A nanobody against a SET domain from Actinomycetota

The starting design was a 114-residue nanobody, modelled against a SET domain from Actinomycetota with CDR2 supplying much of the interface. Every structure and outcome here reflects a computational prediction, and none was measured in a laboratory. Numbering is sequential along each chain and follows no antibody scheme.

Starting nanobody: QVQLVESGGGLVQAGGSLRLSCAASGSTFGTFTMGWYRQAPGKQRELVAAIKKKSRIKYADSVKGRFTLSRDNAKNTVYLQMNSLKPEDTAVYYCNVDTRDEYWGQGTQVTVSS

Target: MQVGWLTPQAEVRNAGLKGQGVYALARILAGQTVAAFGGHIVTADQLHELPGWQLERSLQVDHQLFLTTTELEDPADFINHSCQANCGFLGSNMLRSMKDIEIGEELSFDYAMSDSAPYDEFECHCGSPICRGQVQADAWKGPELQQQYAGYFSAYLQHQIDDETRHAH

In the nanobody's CDR2, K52, K54 and R56 formed salt bridges with the target's acidic E56, E106 and D120, while S55 and I57 paired backbone to backbone with target H125 and E123. The framework rested against target L17 and K18, and R100 in CDR3 lay on target W53 and L72. This design was the initial baseline.

The first candidate carried T31→R + S55→G + T99→Y + R100→K. Beside the contacts of S55 and R100, T31 in CDR1 grazed target Q20, R57 and F78, and T99 in CDR3 grazed target W53. Predicted affinity fell sharply. No reliable pose emerged, so the cause could not be traced.

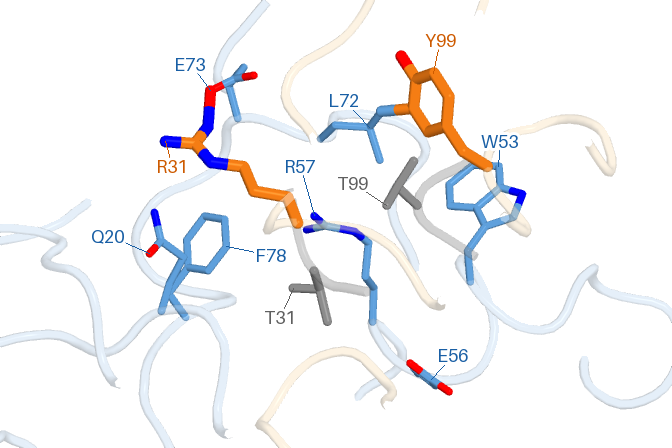
T31→R and T99→Y near target W53, R57 and F78, with old side chains gray, new ones orange and target residues blue. These views use one predicted model apiece and draw its polar contacts as dashes; the text goes by what most predictions agree on, which may be fewer bonds.

Next came F29→S + K54→R + T99→K. F29 in CDR1 brushed target N14 and Q20, K54 bonded to target Y23 and E106, and T99 skimmed target W53. Predicted affinity was essentially unchanged, and the baseline stayed. R54 kept lysine's partners, suggesting a conservative exchange, while the other two positions remained peripheral.

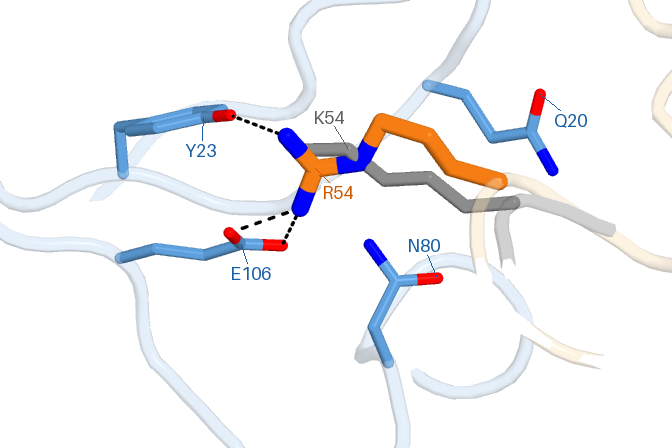
K54→R beside target Y23, N80 and E106.

F29→V + S55→E + I57→L changed the lightly engaged F29 and both residues paired with the backbone of target H125 and E123. The combination was computed to be strongly unfavorable. The nanobody could not be placed with confidence, leaving no contacts to explain why.

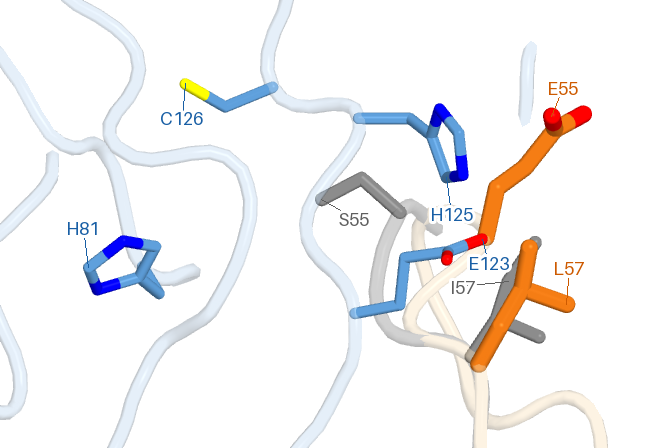
I57→L and S55→E near target E123, H125 and C126.

T28→V + T33→K + S55→G + I57→Y altered the same CDR2 pair, plus two CDR1 threonines: T28 grazed target G16 and L17, and T33 grazed target E56. Predicted affinity dropped steeply, again without a dependable pose. Glycine's flexibility may have loosened the backbone pairing, but it was never tested alone.

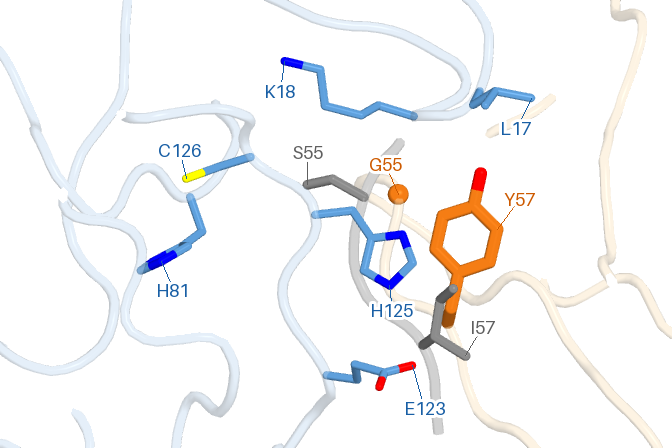
S55→G and I57→Y near target H81, E123 and H125.

The single mutation F29→Y added a hydroxyl to the ring that brushed target N14 and Q20. It was predicted to stabilize the complex and entered the baseline. Y29 now lay against target L72, while binder T31 engaged target R57 and D77, and binder V97 reached target L17. The more polar ring probably helped CDR1 settle.

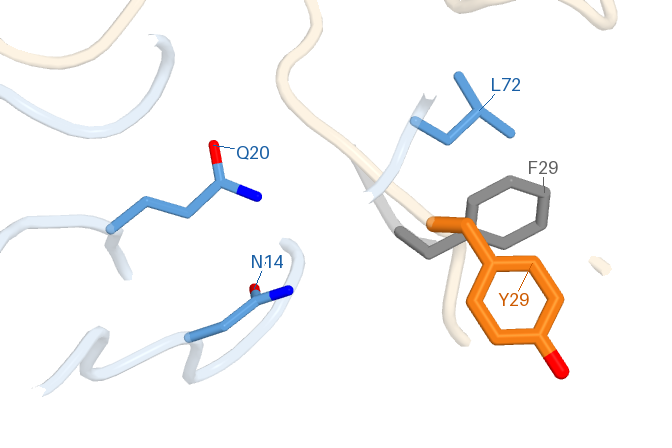
F29→Y among target N14, Q20 and L72.

On that background came K53→N + Y59→H + R100→E. In CDR2, K53 hydrogen-bonded to the backbone of target D77 and Y59 skimmed target E123, while R100 contacted target W53, L72 and T70. Predicted affinity fell. N53 turned to target Q20 and N80, E100 lost the bond to target T70, and CDR1 shed some packing. These losses may have outweighed the new bonds.

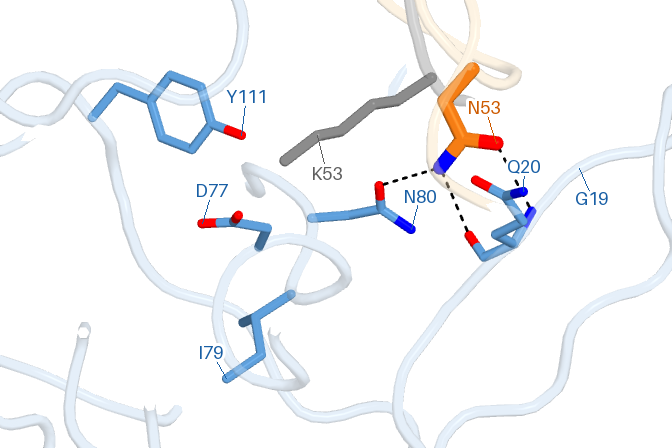
K53→N near target Q20, D77 and N80.

Another candidate combined T28→I + S55→N + I57→Y. T28 only grazed target L17, whereas S55 and I57 made the backbone pairing and leaned on target H125. Predicted affinity rose, and all three were carried forward. The pairing survived, N55 also reached target C126, and I28's backbone bonded to target N14. The broader contact plausibly helped, though no single mutation could be credited.

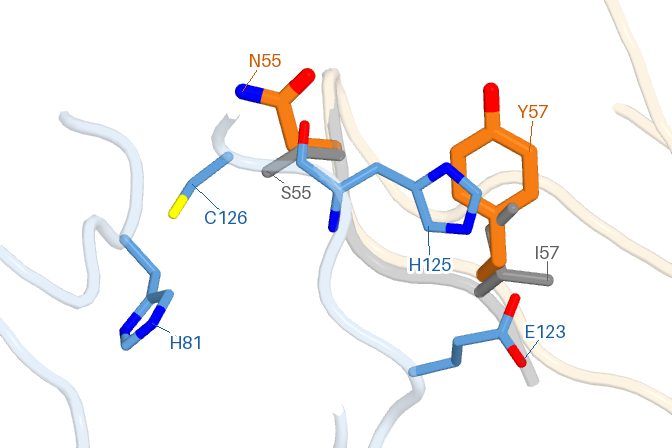
S55→N and I57→Y alongside target E123, H125 and C126.

Y29→H + T31→W + K53→I + R56→W followed. Y29 now brushed target E73, T31 engaged target R57, D77 and F78, and K53 bonded to target D77. R56 lay on target Y111 and F122 and paired with D120. The set was predicted to destabilize the complex severely. W31 kept only target R57, I53 lost its hydrogen bond, and W56 kept only target F122. Hydrophobic bulk apparently failed to replace the polar contacts.

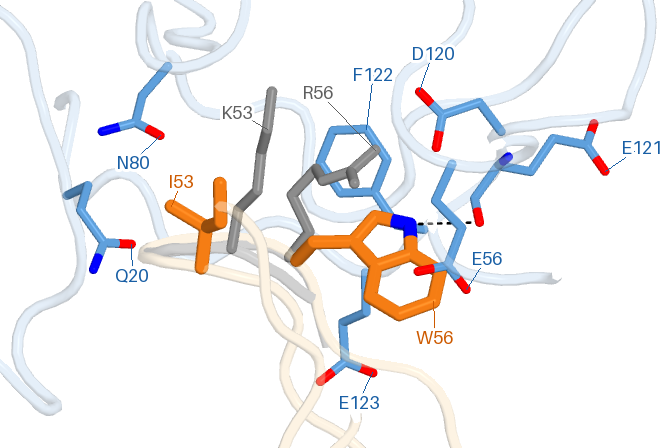
R56→W and K53→I near target Q20, N80, D120 and F122.

T31→V + K53→L + Y57→L replaced two neighbours of target D77 and the tyrosine lying along target E123 and H125. Predicted affinity fell far below the baseline. With no trustworthy pose, the reason remained open.

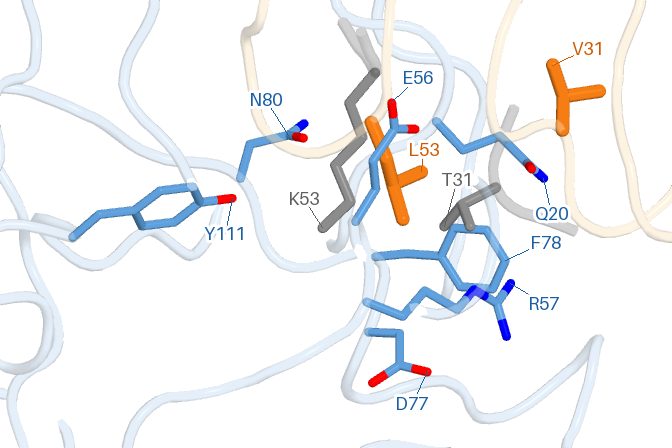
T31→V and K53→L around target R57, D77 and F78.

In N55→D + R56→D + R100→F, the outgoing N55 touched target H125 and C126, R56 held target Y111, F122 and D120, and R100 rested on target W53. The result was computed to be unfavorable. D55 preserved its contacts and F100 added target R57 and E71, but D56 lost target Y111 and the salt bridge. Placing negative charge near an acidic surface was a likely cost.

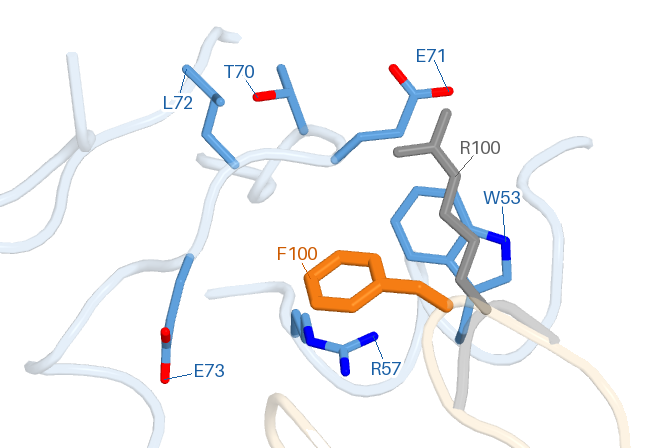
R100→F beside target W53, R57 and E71.

Then came T33→K + M34→L + Y59→K + D98→E. M34 in CDR1 sat against target L17, while T33, Y59 and CDR3's D98 lightly touched target E56, E123 and W53, respectively. Predicted affinity declined. Yet K33 and K59 formed salt bridges with target E56 and E123, and E98 bonded to target W53. L34 largely withdrew from target L17, but the contacts did not clearly explain the decline.

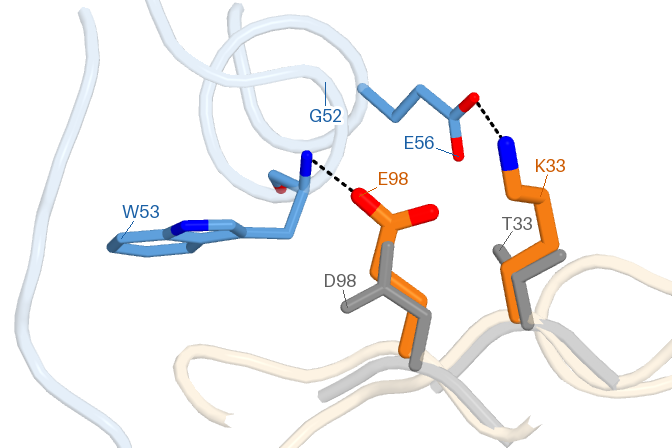
D98→E and T33→K near target G52, W53 and E56.

K53→L, alone, removed the amine that bonded to the backbone of target D77. It was computed to be highly unfavorable. The pose shifted: L53 moved onto target E56, binder K54 took over the bond to target D77, and CDR1 lost contacts with target G19, Q20 and F78. In this background, K53 seemed to hold the loops in register.

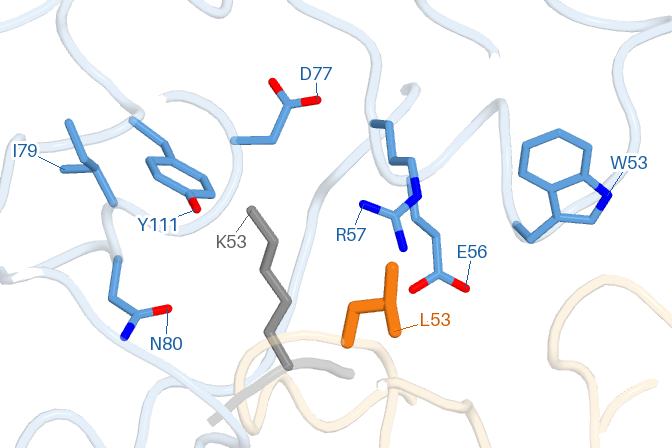
K53→L near target E56, R57 and D77.

K54→R + T99→I changed a lysine contacting target K18, Y23, N80 and E106, and a threonine grazing target W53 and R57. The pair was predicted to destabilize the complex. R54 occupied a different site, around target D77, I79, F109 and Y111, and I99 reached target R57 and L72. Binder K53 lost its bond to target D77, suggesting that the two basic residues competed there.

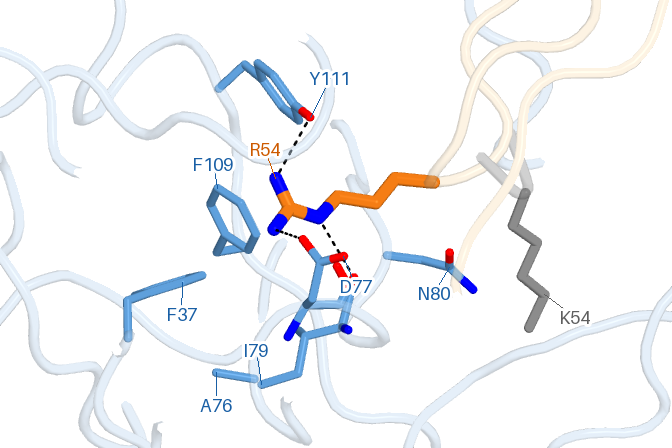
K54→R near target D77, F109 and Y111, with the old binder laid onto the new pose.

T31→I + M34→A stayed within CDR1, where T31 hydrogen-bonded to target R57 and touched D77 and F78, and M34 met target L17. Predicted affinity rose, making this the baseline. I31 packed against all three of threonine's partners and bonded to target R57 through its own backbone. A34 made no lasting contact, but binder I28 picked up target L17. Fuller hydrophobic packing may have helped, although the two mutations were not separated.

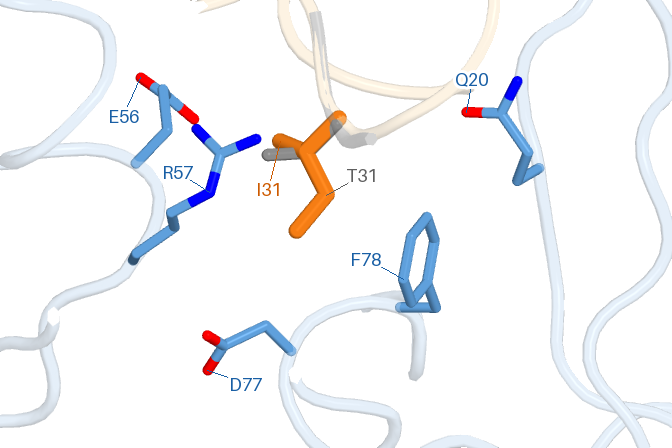
T31→I among target R57, D77 and F78.

In K54→R + D98→E, the lysine had contacted target Y23, N80 and E106, and the aspartate had skimmed target G52 and W53. Predicted affinity went down. R54 kept those partners but approached the positively charged target K18, and binder I31 lost target R57 and D77. Both repulsion and disturbed CDR1 packing could have contributed.

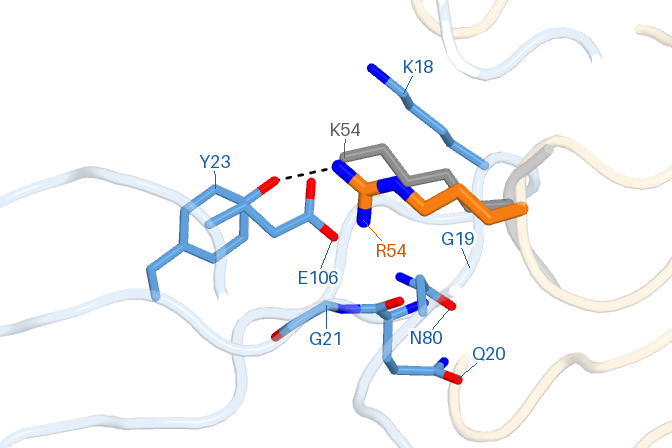
K54→R beside target K18, Y23 and E106.

F32→A + K53→L + K54→R + D98→E joined that pair to two other mutations. F32 in CDR1 had covered target G16, L17, G19 and Q20, and K53 had bonded to target D77 and Y111. The combination was computed to be favorable and became the baseline. In a shifted pose, A32 met target W53 and E56, L53 lay against target E56, R57 and F78, and E98 bonded to target G52. R54 formed a salt bridge with target D77 and hydrogen bonds to target Y111 and nearby backbone. Perhaps leucine left that site free for arginine while the small alanine permitted the shift.

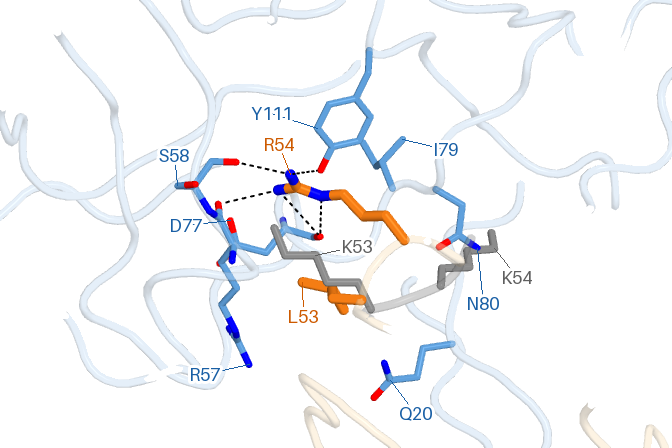
K54→R and K53→L near target R57, D77 and Y111, with the old binder laid onto the new pose.

That candidate was the best overall, with a confidently modelled interface and predicted affinity far above the start. It carried T28→I + F29→Y + T31→I + F32→A + M34→A + K53→L + K54→R + S55→N + I57→Y + D98→E.

Final nanobody: QVQLVESGGGLVQAGGSLRLSCAASGSIYGIATAGWYRQAPGKQRELVAAIKLRNRYKYADSVKGRFTLSRDNAKNTVYLQMNSLKPEDTAVYYCNVETRDEYWGQGTQVTVSS

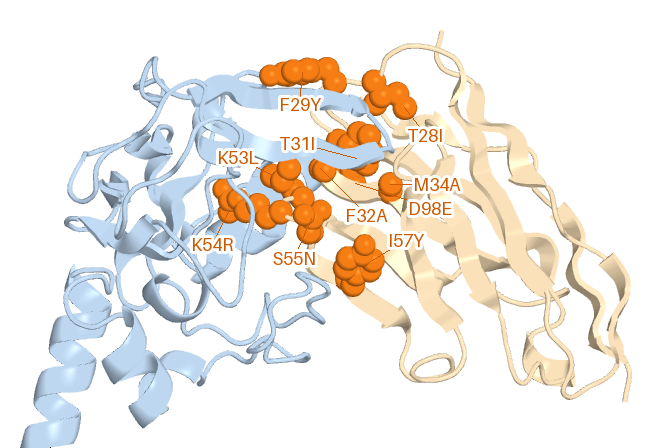
The whole final complex, with the target pale blue, the binder pale orange and side chains that differ from the start as orange spheres.

For this target, the predictions favored a positively charged CDR2: K52 and R56 facing target E56 and D120, and R54 reaching target D77 and Y111. They favored keeping the backbone of binder position 57 paired with target E123, which tyrosine allowed. In CDR1 they favored tyrosine at 29, the only gain isolated to one mutation, and, within combinations, isoleucines at 28 and 31 and alanines at 32 and 34. Framework packing around target L17 and binder R100 against target W53 completed the interface.

The predictions disfavored combinations that replaced binder R56, put glycine or an acid at 55, or put arginine or tryptophan at 31, and extra salt bridges did not guarantee a gain. They also argued against moving L53 or R54 into a design separately, since these were part of an improvement only when they arrived together, alongside A32 and E98.